Target, a GGDEF domain-containing protein from unclassified candidate division Zixibacteria: MLKVPWTIWITGLSGSGKTTIAKRLLDMFASRNEKVEYLRLDEIRQVITPNPAFTREEREYVYRSSVYIANILNRHNISVVIDSVDGEGTGRALCRQMIENFGVIYIQCPLEVCIERERVRTDRAKIEKLYERAIQGELKIAGYGNPYAHEEFPFLVIDSDQLTPDQAARRIFDALRGNQGQESRDGGEKF

Starting minibinder: QIVFEISADDLEDIDLMINYFVKNGYSDEEFKEKFKKYFEELKEEYGKEIVKFFLEIFEEEKEEQ

Structure prediction before any mutation:
Amino acid sequence: MLKVPWTIWITGLSGSGKTTIAKRLLDMFASRNEKVEYLRLDEIRQVITPNPAFTREEREYVYRSSVYIANILNRHNISVVIDSVDGEGTGRALCRQMIENFGVIYIQCPLEVCIERERVRTDRAKIEKLYERAIQGELKIAGYGNPYAHEEFPFLVIDSDQLTPDQAARRIFDALRGNQGQESRDGGEKF
Amino acid sequence: QIVFEISADDLEDIDLMINYFVKNGYSDEEFKEKFKKYFEELKEEYGKEIVKFFLEIFEEEKEEQ
Repeated sequence: MLKVPWTIWITGLSGSGKTTIAKRLLDMFASRNEKVEYLRLDEIRQVITPNPAFTREEREYVYRSSVYIANILNRHNISVVIDSVDGEGTGRALCRQMIENFGVIYIQCPLEVCIERERVRTDRAKIEKLYERAIQGELKIAGYGNPYAHEEFPFLVIDSDQLTPDQAARRIFDALRGNQGQESRDGGEKF
Repeated sequence: QIVFEISADDLEDIDLMINYFVKNGYSDEEFKEKFKKYFEELKEEYGKEIVKFFLEIFEEEKEEQ
């Protein structure tokens, strides 16, 4: 069970809704004045690889940096949300090694739904053609854990094709709050 | 034969790379030179046809309709 401060990794395919869900979850904690930080991996990339080549080595550095920062934030009593594909699971594995109160939120979404969501995003016009060809059967998304690396011990599984972003965020929020209540119930809230 | 298989992580990196290229206004020559190492990794893992597939998508974006 997760004690505060916690770190969660919201993982899922591109198009699964993980970023939208993460933002809604952060809004819920912000409305309660709770110390939760959202670590955006694309923002970390802008700092640590300002002249990117997008190599696999650079991806590893981004993941390692994000886990290190999350651990520092946890030491300062700040809970952390990370969202990423992390298809090989190396980011999550490093979190399990380094972070005491860590959990994975697995966003489950059928591949064809993910592909259609990515295809229709207008702010990514160059990628639209890529996903059109994937729908036509010219590109398959595979590799470790098709859809991606196996997750044996998720803290929570969310079916993002069956829930709205608000519903998904609510389930995550409630699960995180329930763990806090369970960890402190013998001490009571009145302490 | 034209079915390409790519990992979710590599697809994410390609998405990020293309967005970076568009935002910074690189020419095709600048794009190819700047990302030469990435293209060699991609070609070694998936074969040269996947690189051609992605570069064709980039060229289609530059055509005015």

All structures and binding outcomes here are computed predictions, not measurements.

Problem: Binder Y46 grazes target R56, and E61 rests against target K126. Evaluate Y46R+E61N: predicted better binder, worse binder, or equivalent?

Solution: Worse binder. The mutant cannot be placed reliably; both changes may suit these basic neighbors poorly. The starting design remains the parent, the best so far.

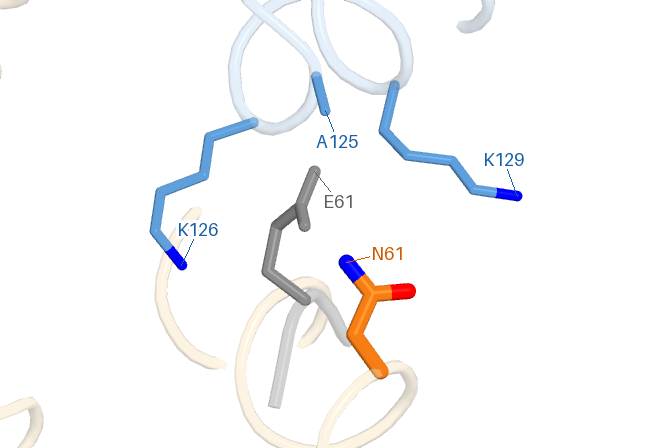
E61N, overlaid on the parent's pose near target A125, K126 and K129 (old side chain gray, new orange, target blue). Throughout, dashed lines are the polar contacts of just the one model drawn; only those that persist from model to model count as bonds in the text.

Problem: In helix 3, binder F53 touches target R133 and L139. Is F53W predicted to strengthen binding?

Solution: Yes, likely. Tryptophan keeps both contacts, reaches target L130 and hydrogen-bonds to target E138, so its larger ring and NH donor probably both help. This becomes the parent.

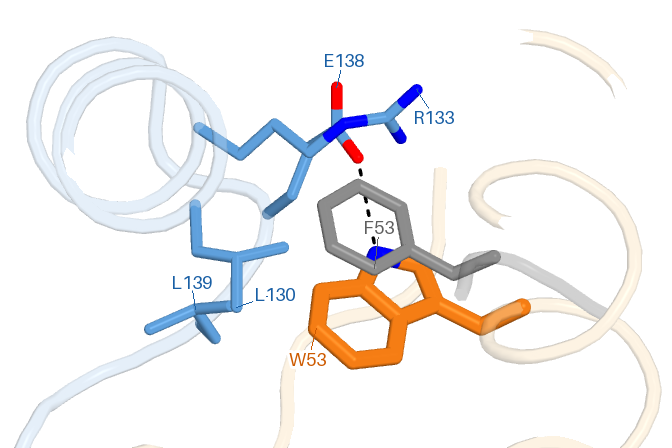
F53W with target L130, R133, E138 and L139.

Problem: Binder I6 pairs with the target's K140–A142 backbone and touches its L139; binder D9 hydrogen-bonds to the target's D86–E88 backbone. Indicate whether I6V+D9E raises, lowers, or preserves predicted binding.

Solution: Lowers it sharply. No reliable pose emerges. Glutamate may be too long for that loop, though either change could be responsible.

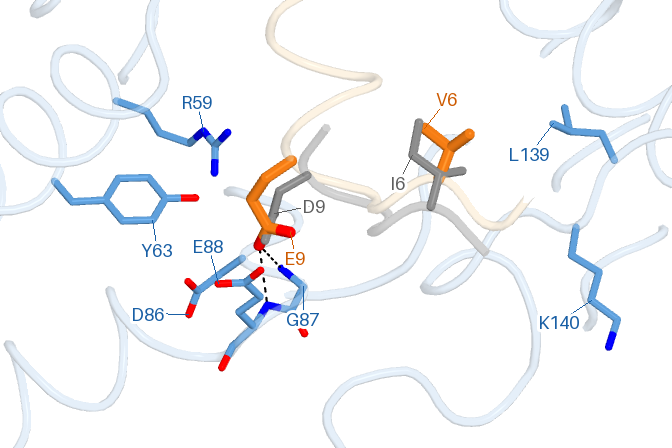
I6V+D9E near target R59, D86–E88, L139 and K140.

Problem: Binder D9 also lies against target R59, while N19 has no steady partner. Is D9F+N19H a predicted gain-of-affinity mutant?

Solution: No, it greatly reduces predicted affinity. The pose is uncertain, but phenylalanine cannot supply aspartate's hydrogen bonds.

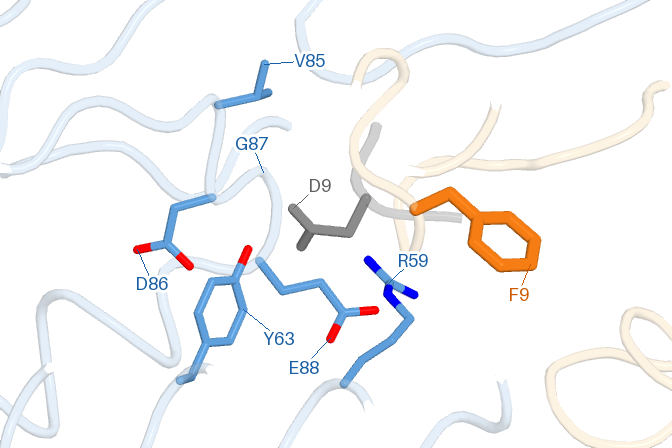
D9F near target R59 and V85–E88.

Problem: Binder D15 contacts target I127 and salt-bridges target R124; binder Y38 leans on target F54. Evaluate D15G+Y38K: predicted better, worse, or equivalent?

Solution: Much better. G15 gives up the salt bridge, while K38 still touches target F54 and now hydrogen-bonds to its backbone. That bond may contribute, but the changes are not separated here. This becomes the parent.

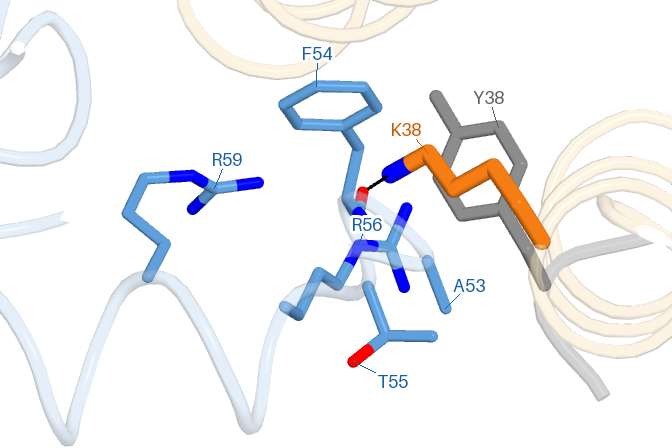
Y38K with target A53–R56 and R59.

Problem: Binder E41 salt-bridges target R56, and W53 bonds to target E138. Is E41K+W53F expected to strengthen binding?

Solution: No, it probably weakens it greatly. K41 loses steady contact, plausibly through charge repulsion, and F53 surrenders tryptophan's added contacts. Both may matter.

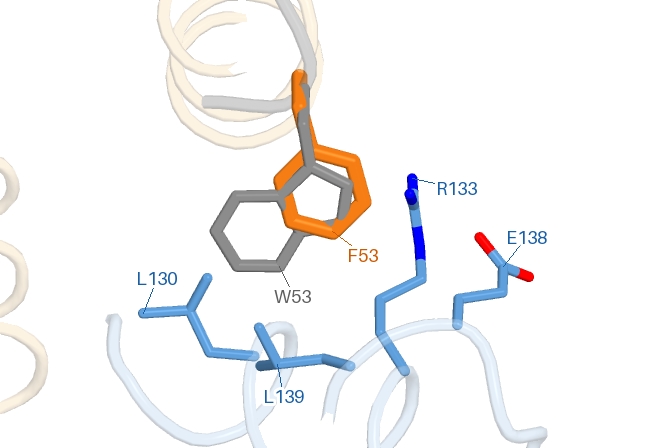
W53F with target L130, R133, E138 and L139.

Problem: Binder E12 touches target V85 and hydrogen-bonds to target S14; binder E45 salt-bridges target R56. Indicate whether E12A+E45R raises, lowers, or preserves predicted binding.

Solution: Preserves it. A12 still touches V85, and R45 pairs with target E88, perhaps offsetting lost bonds. The parent stays.

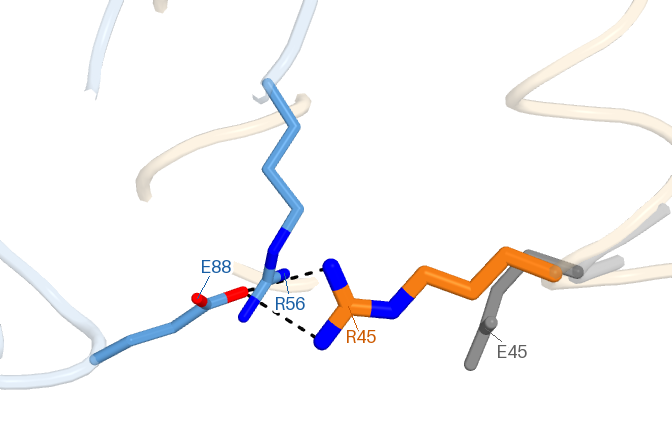
E45R with target R56 and E88.

Problem: Binder A8 shares a backbone hydrogen bond with target A142, and W53 lies against target L130, R133 and L139. Is A8V+W53N a predicted gain-of-affinity mutant?

Solution: No, predicted affinity falls steeply. No dependable pose forms. Asparagine is probably too small and polar to replace the ring, though A8V could contribute.

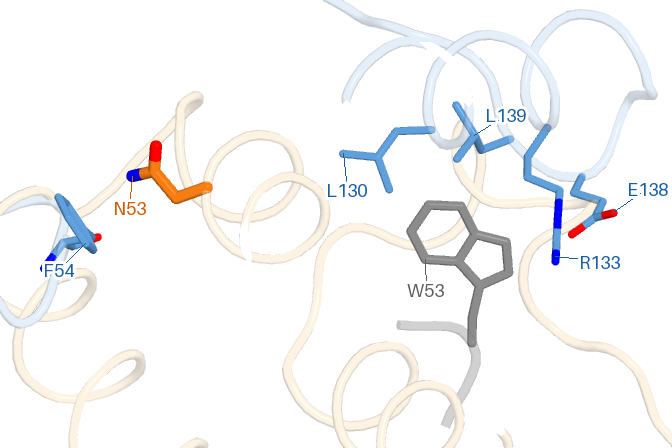
W53N, overlaid on the parent's pose near target L130, R133, E138 and L139.

Problem: Binder D9 grips the target's D86–E88 backbone, and F35 touches target A53 and F54. Evaluate D9T+F35W: predicted better, worse, or equivalent?

Solution: Worse. Of those backbone bonds, T9 keeps only the one to G87, while also bonding to the E88 side chain. W35 gains a bond to the target's P52 backbone as binder K34 loses one. A looser grip on the loop may explain the decline.

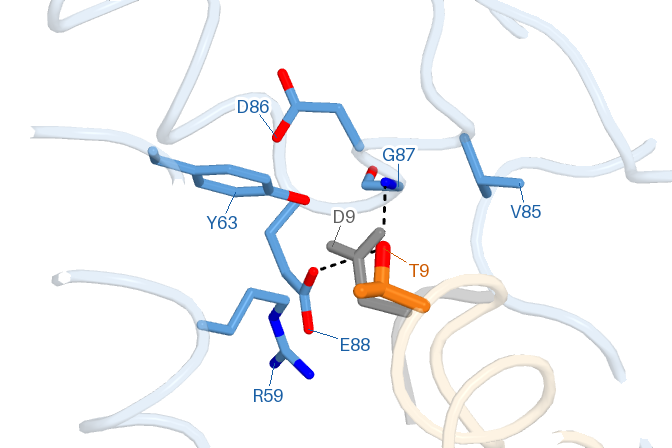
D9T near target R59 and V85–E88.

Problem: Binder K38 touches target F54 and bonds to its backbone. Is K38Y predicted to strengthen binding?

Solution: No, it probably weakens it greatly. Tyrosine keeps the contact but loses the hydrogen bond. This single reversal shows lysine is favored here despite nearby target R56 and R59, likely because of that bond.

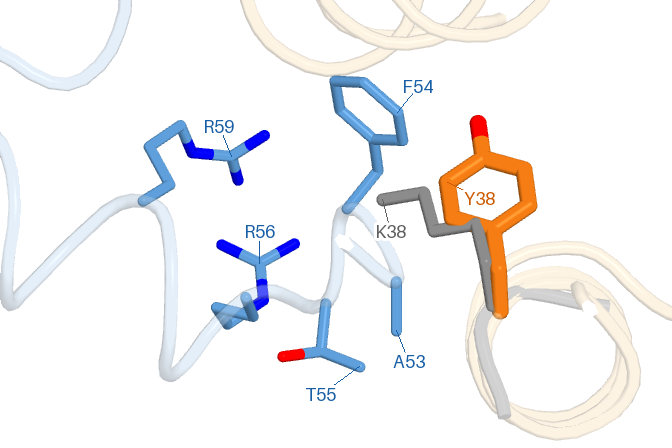
K38Y with target A53–R56 and R59.

Problem: Binder S7 hydrogen-bonds to target E88, and M17 touches target F54. Indicate whether S7E+M17F raises, lowers, or preserves predicted binding.

Solution: Lowers it sharply. F17 retains its contact, but E7 replaces a hydrogen bond with two adjacent negative charges, the likelier cause.

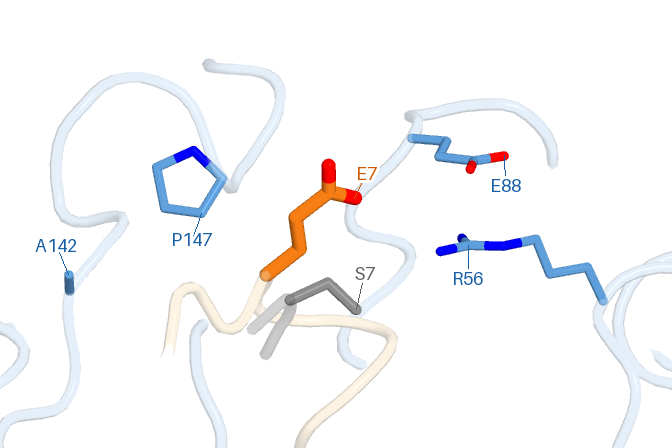
S7E near target R56, E88, A142 and P147.

Problem: Binder A8 bonds to the target's A142 backbone, and K37 skims target T55. Is A8V+K37R a predicted gain-of-affinity mutant?

Solution: No, predicted affinity is essentially unchanged. V8 nestles against target L13, V85 and I141, and R37 salt-bridges target E57, but hydrogen bonds from binder F4 and S7 disappear. The parent stays. Tolerance of valine here points to W53N as the earlier problem.

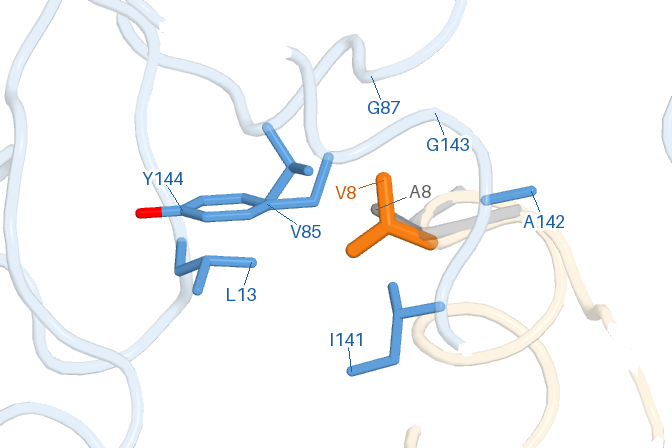
A8V near target L13, V85 and I141–Y144.

Problem: Binder I14 touches target L130, while Y26, in a loop, has no lasting target contact. Evaluate I14M+Y26L: predicted better, worse, or equivalent?

Solution: Better. M14 only brushes target L130, which binder F54 now contacts, and L26 still has no partner. The contacts do not clearly explain the gain. This becomes the parent.

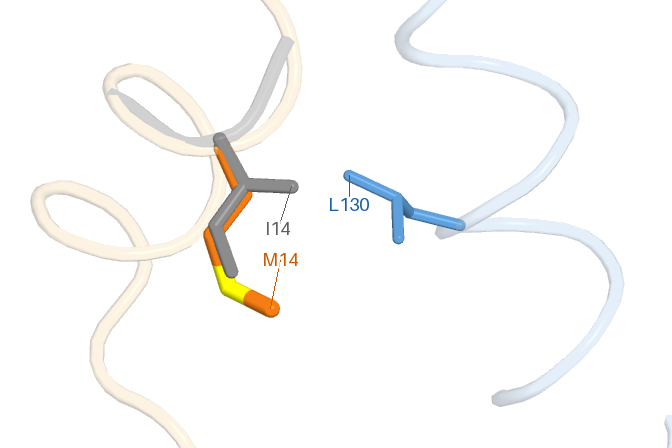
I14M with target L130.

Problem: Binder N24, in helix 1, makes no steady target contact. Is N24H expected to strengthen binding?

Solution: No, probably neutral. Histidine finds no partner either, and the parent stays.

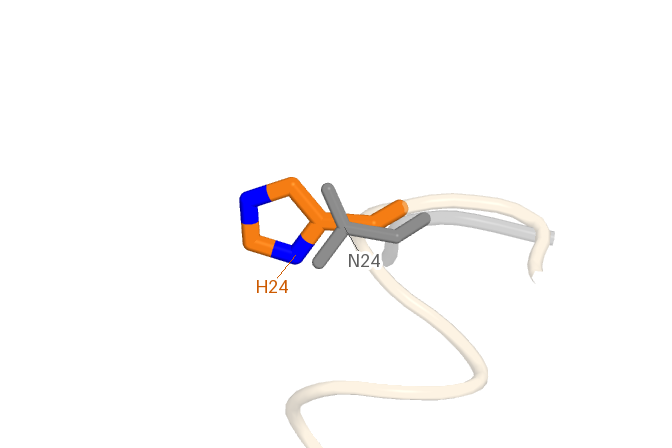
N24H, with no target residue close enough to draw.

Problem: Binder I6 touches target L139 and pairs with the target's K140–A142 backbone. Indicate whether I6V alone raises, lowers, or preserves predicted binding.

Solution: Preserves it. Valine loses the L139 contact but keeps the backbone bonds, which apparently matter more. This implicates D9E in the earlier pair. The parent stays.

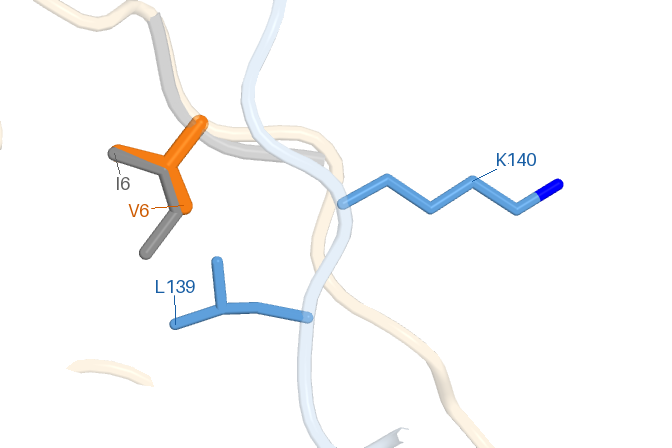
I6V with target L139 and K140.

Problem: Binder E5 grazes target K140 and A142; binder D10 salt-bridges target R56 and R59. Is E5K+D10E a predicted gain-of-affinity mutant?

Solution: No, it greatly reduces predicted affinity. The mutant cannot be positioned with confidence. Lysine may repel K140, or the longer acid may misalign the salt bridges.

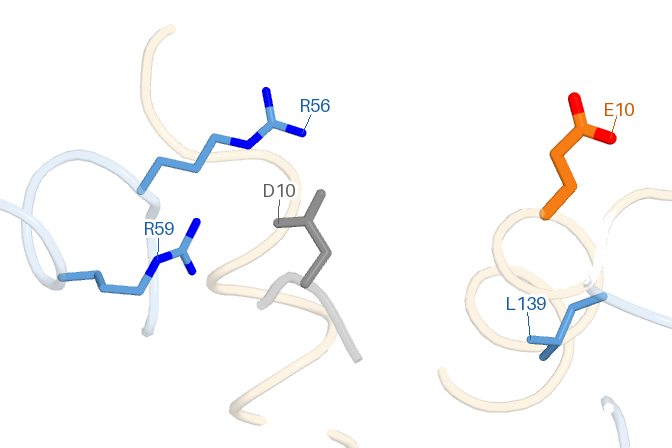
D10E, overlaid on the parent's pose near target R56, R59 and L139.

Problem: Binder K37, in helix 2, lightly touches target T55. Evaluate K37E: predicted better, worse, or equivalent?

Solution: Equivalent. Glutamate rests against T55, and charge seems unimportant here. The parent stays.

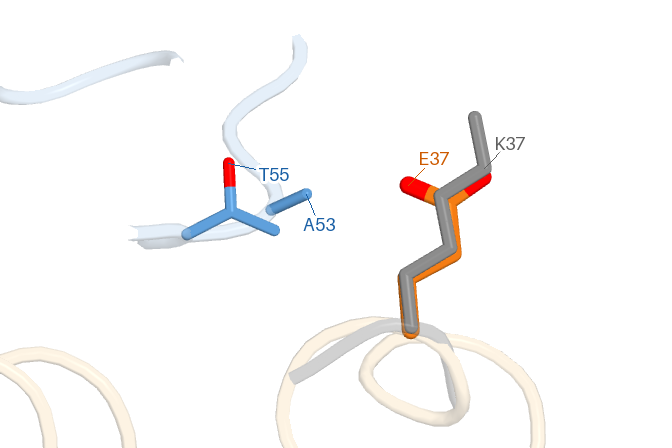
K37E with target A53 and T55.

Problem: Binder I6 touches target L139, and I57 touches target L130 and R133. Is I6V+I57L predicted to strengthen binding?

Solution: No, probably neutral. V6 keeps its backbone bonds, and L57 trades target R133 for K129 while retaining L130. Either hydrophobic shape seems adequate, and the parent stays.

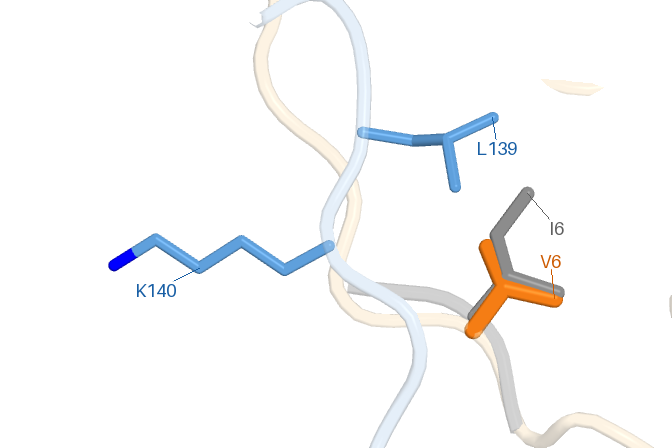
I6V with target L139 and K140.

The best design carries I14M+D15G+Y26L+Y38K+F53W and is predicted to bind far better than the start: QIVFEISADDLEDMGLMINYFVKNGLSDEEFKEKFKKKFEELKEEYGKEIVKWFLEIFEEEKEEQ

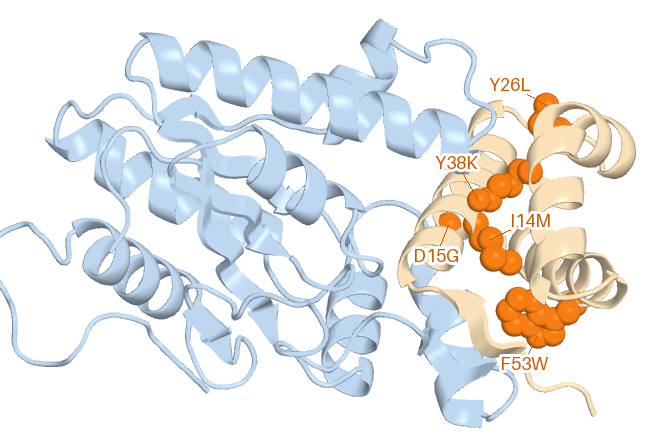
The final complex, target pale blue and binder pale orange, with changed side chains as orange spheres.

The predictions favor a binder whose F4, I6 and A8 pair backbone to backbone with target E138, K140 and A142. Around the target's D86–E88 loop, they favor a small hydrogen-bonding residue at binder position 7 and aspartate at 9. Binder acids D10, D13 and E41 meet target arginines R45, R56 and R59.

Binder L16, M17, Y20 and F35 supply hydrophobic contact with target F54, and lysine at 38 bonds to that residue's backbone. Binder L11, I18 and I57 cover target L130, joined by tryptophan at 53, which also bonds to target E138.

The predictions argue against tyrosine at binder position 38 and smaller residues at 53. Paired changes also caution against replacing D9 or D10, an acid at 7, or a base at 41. Positions 24 and 37 appear tolerant, and valine can serve at 6.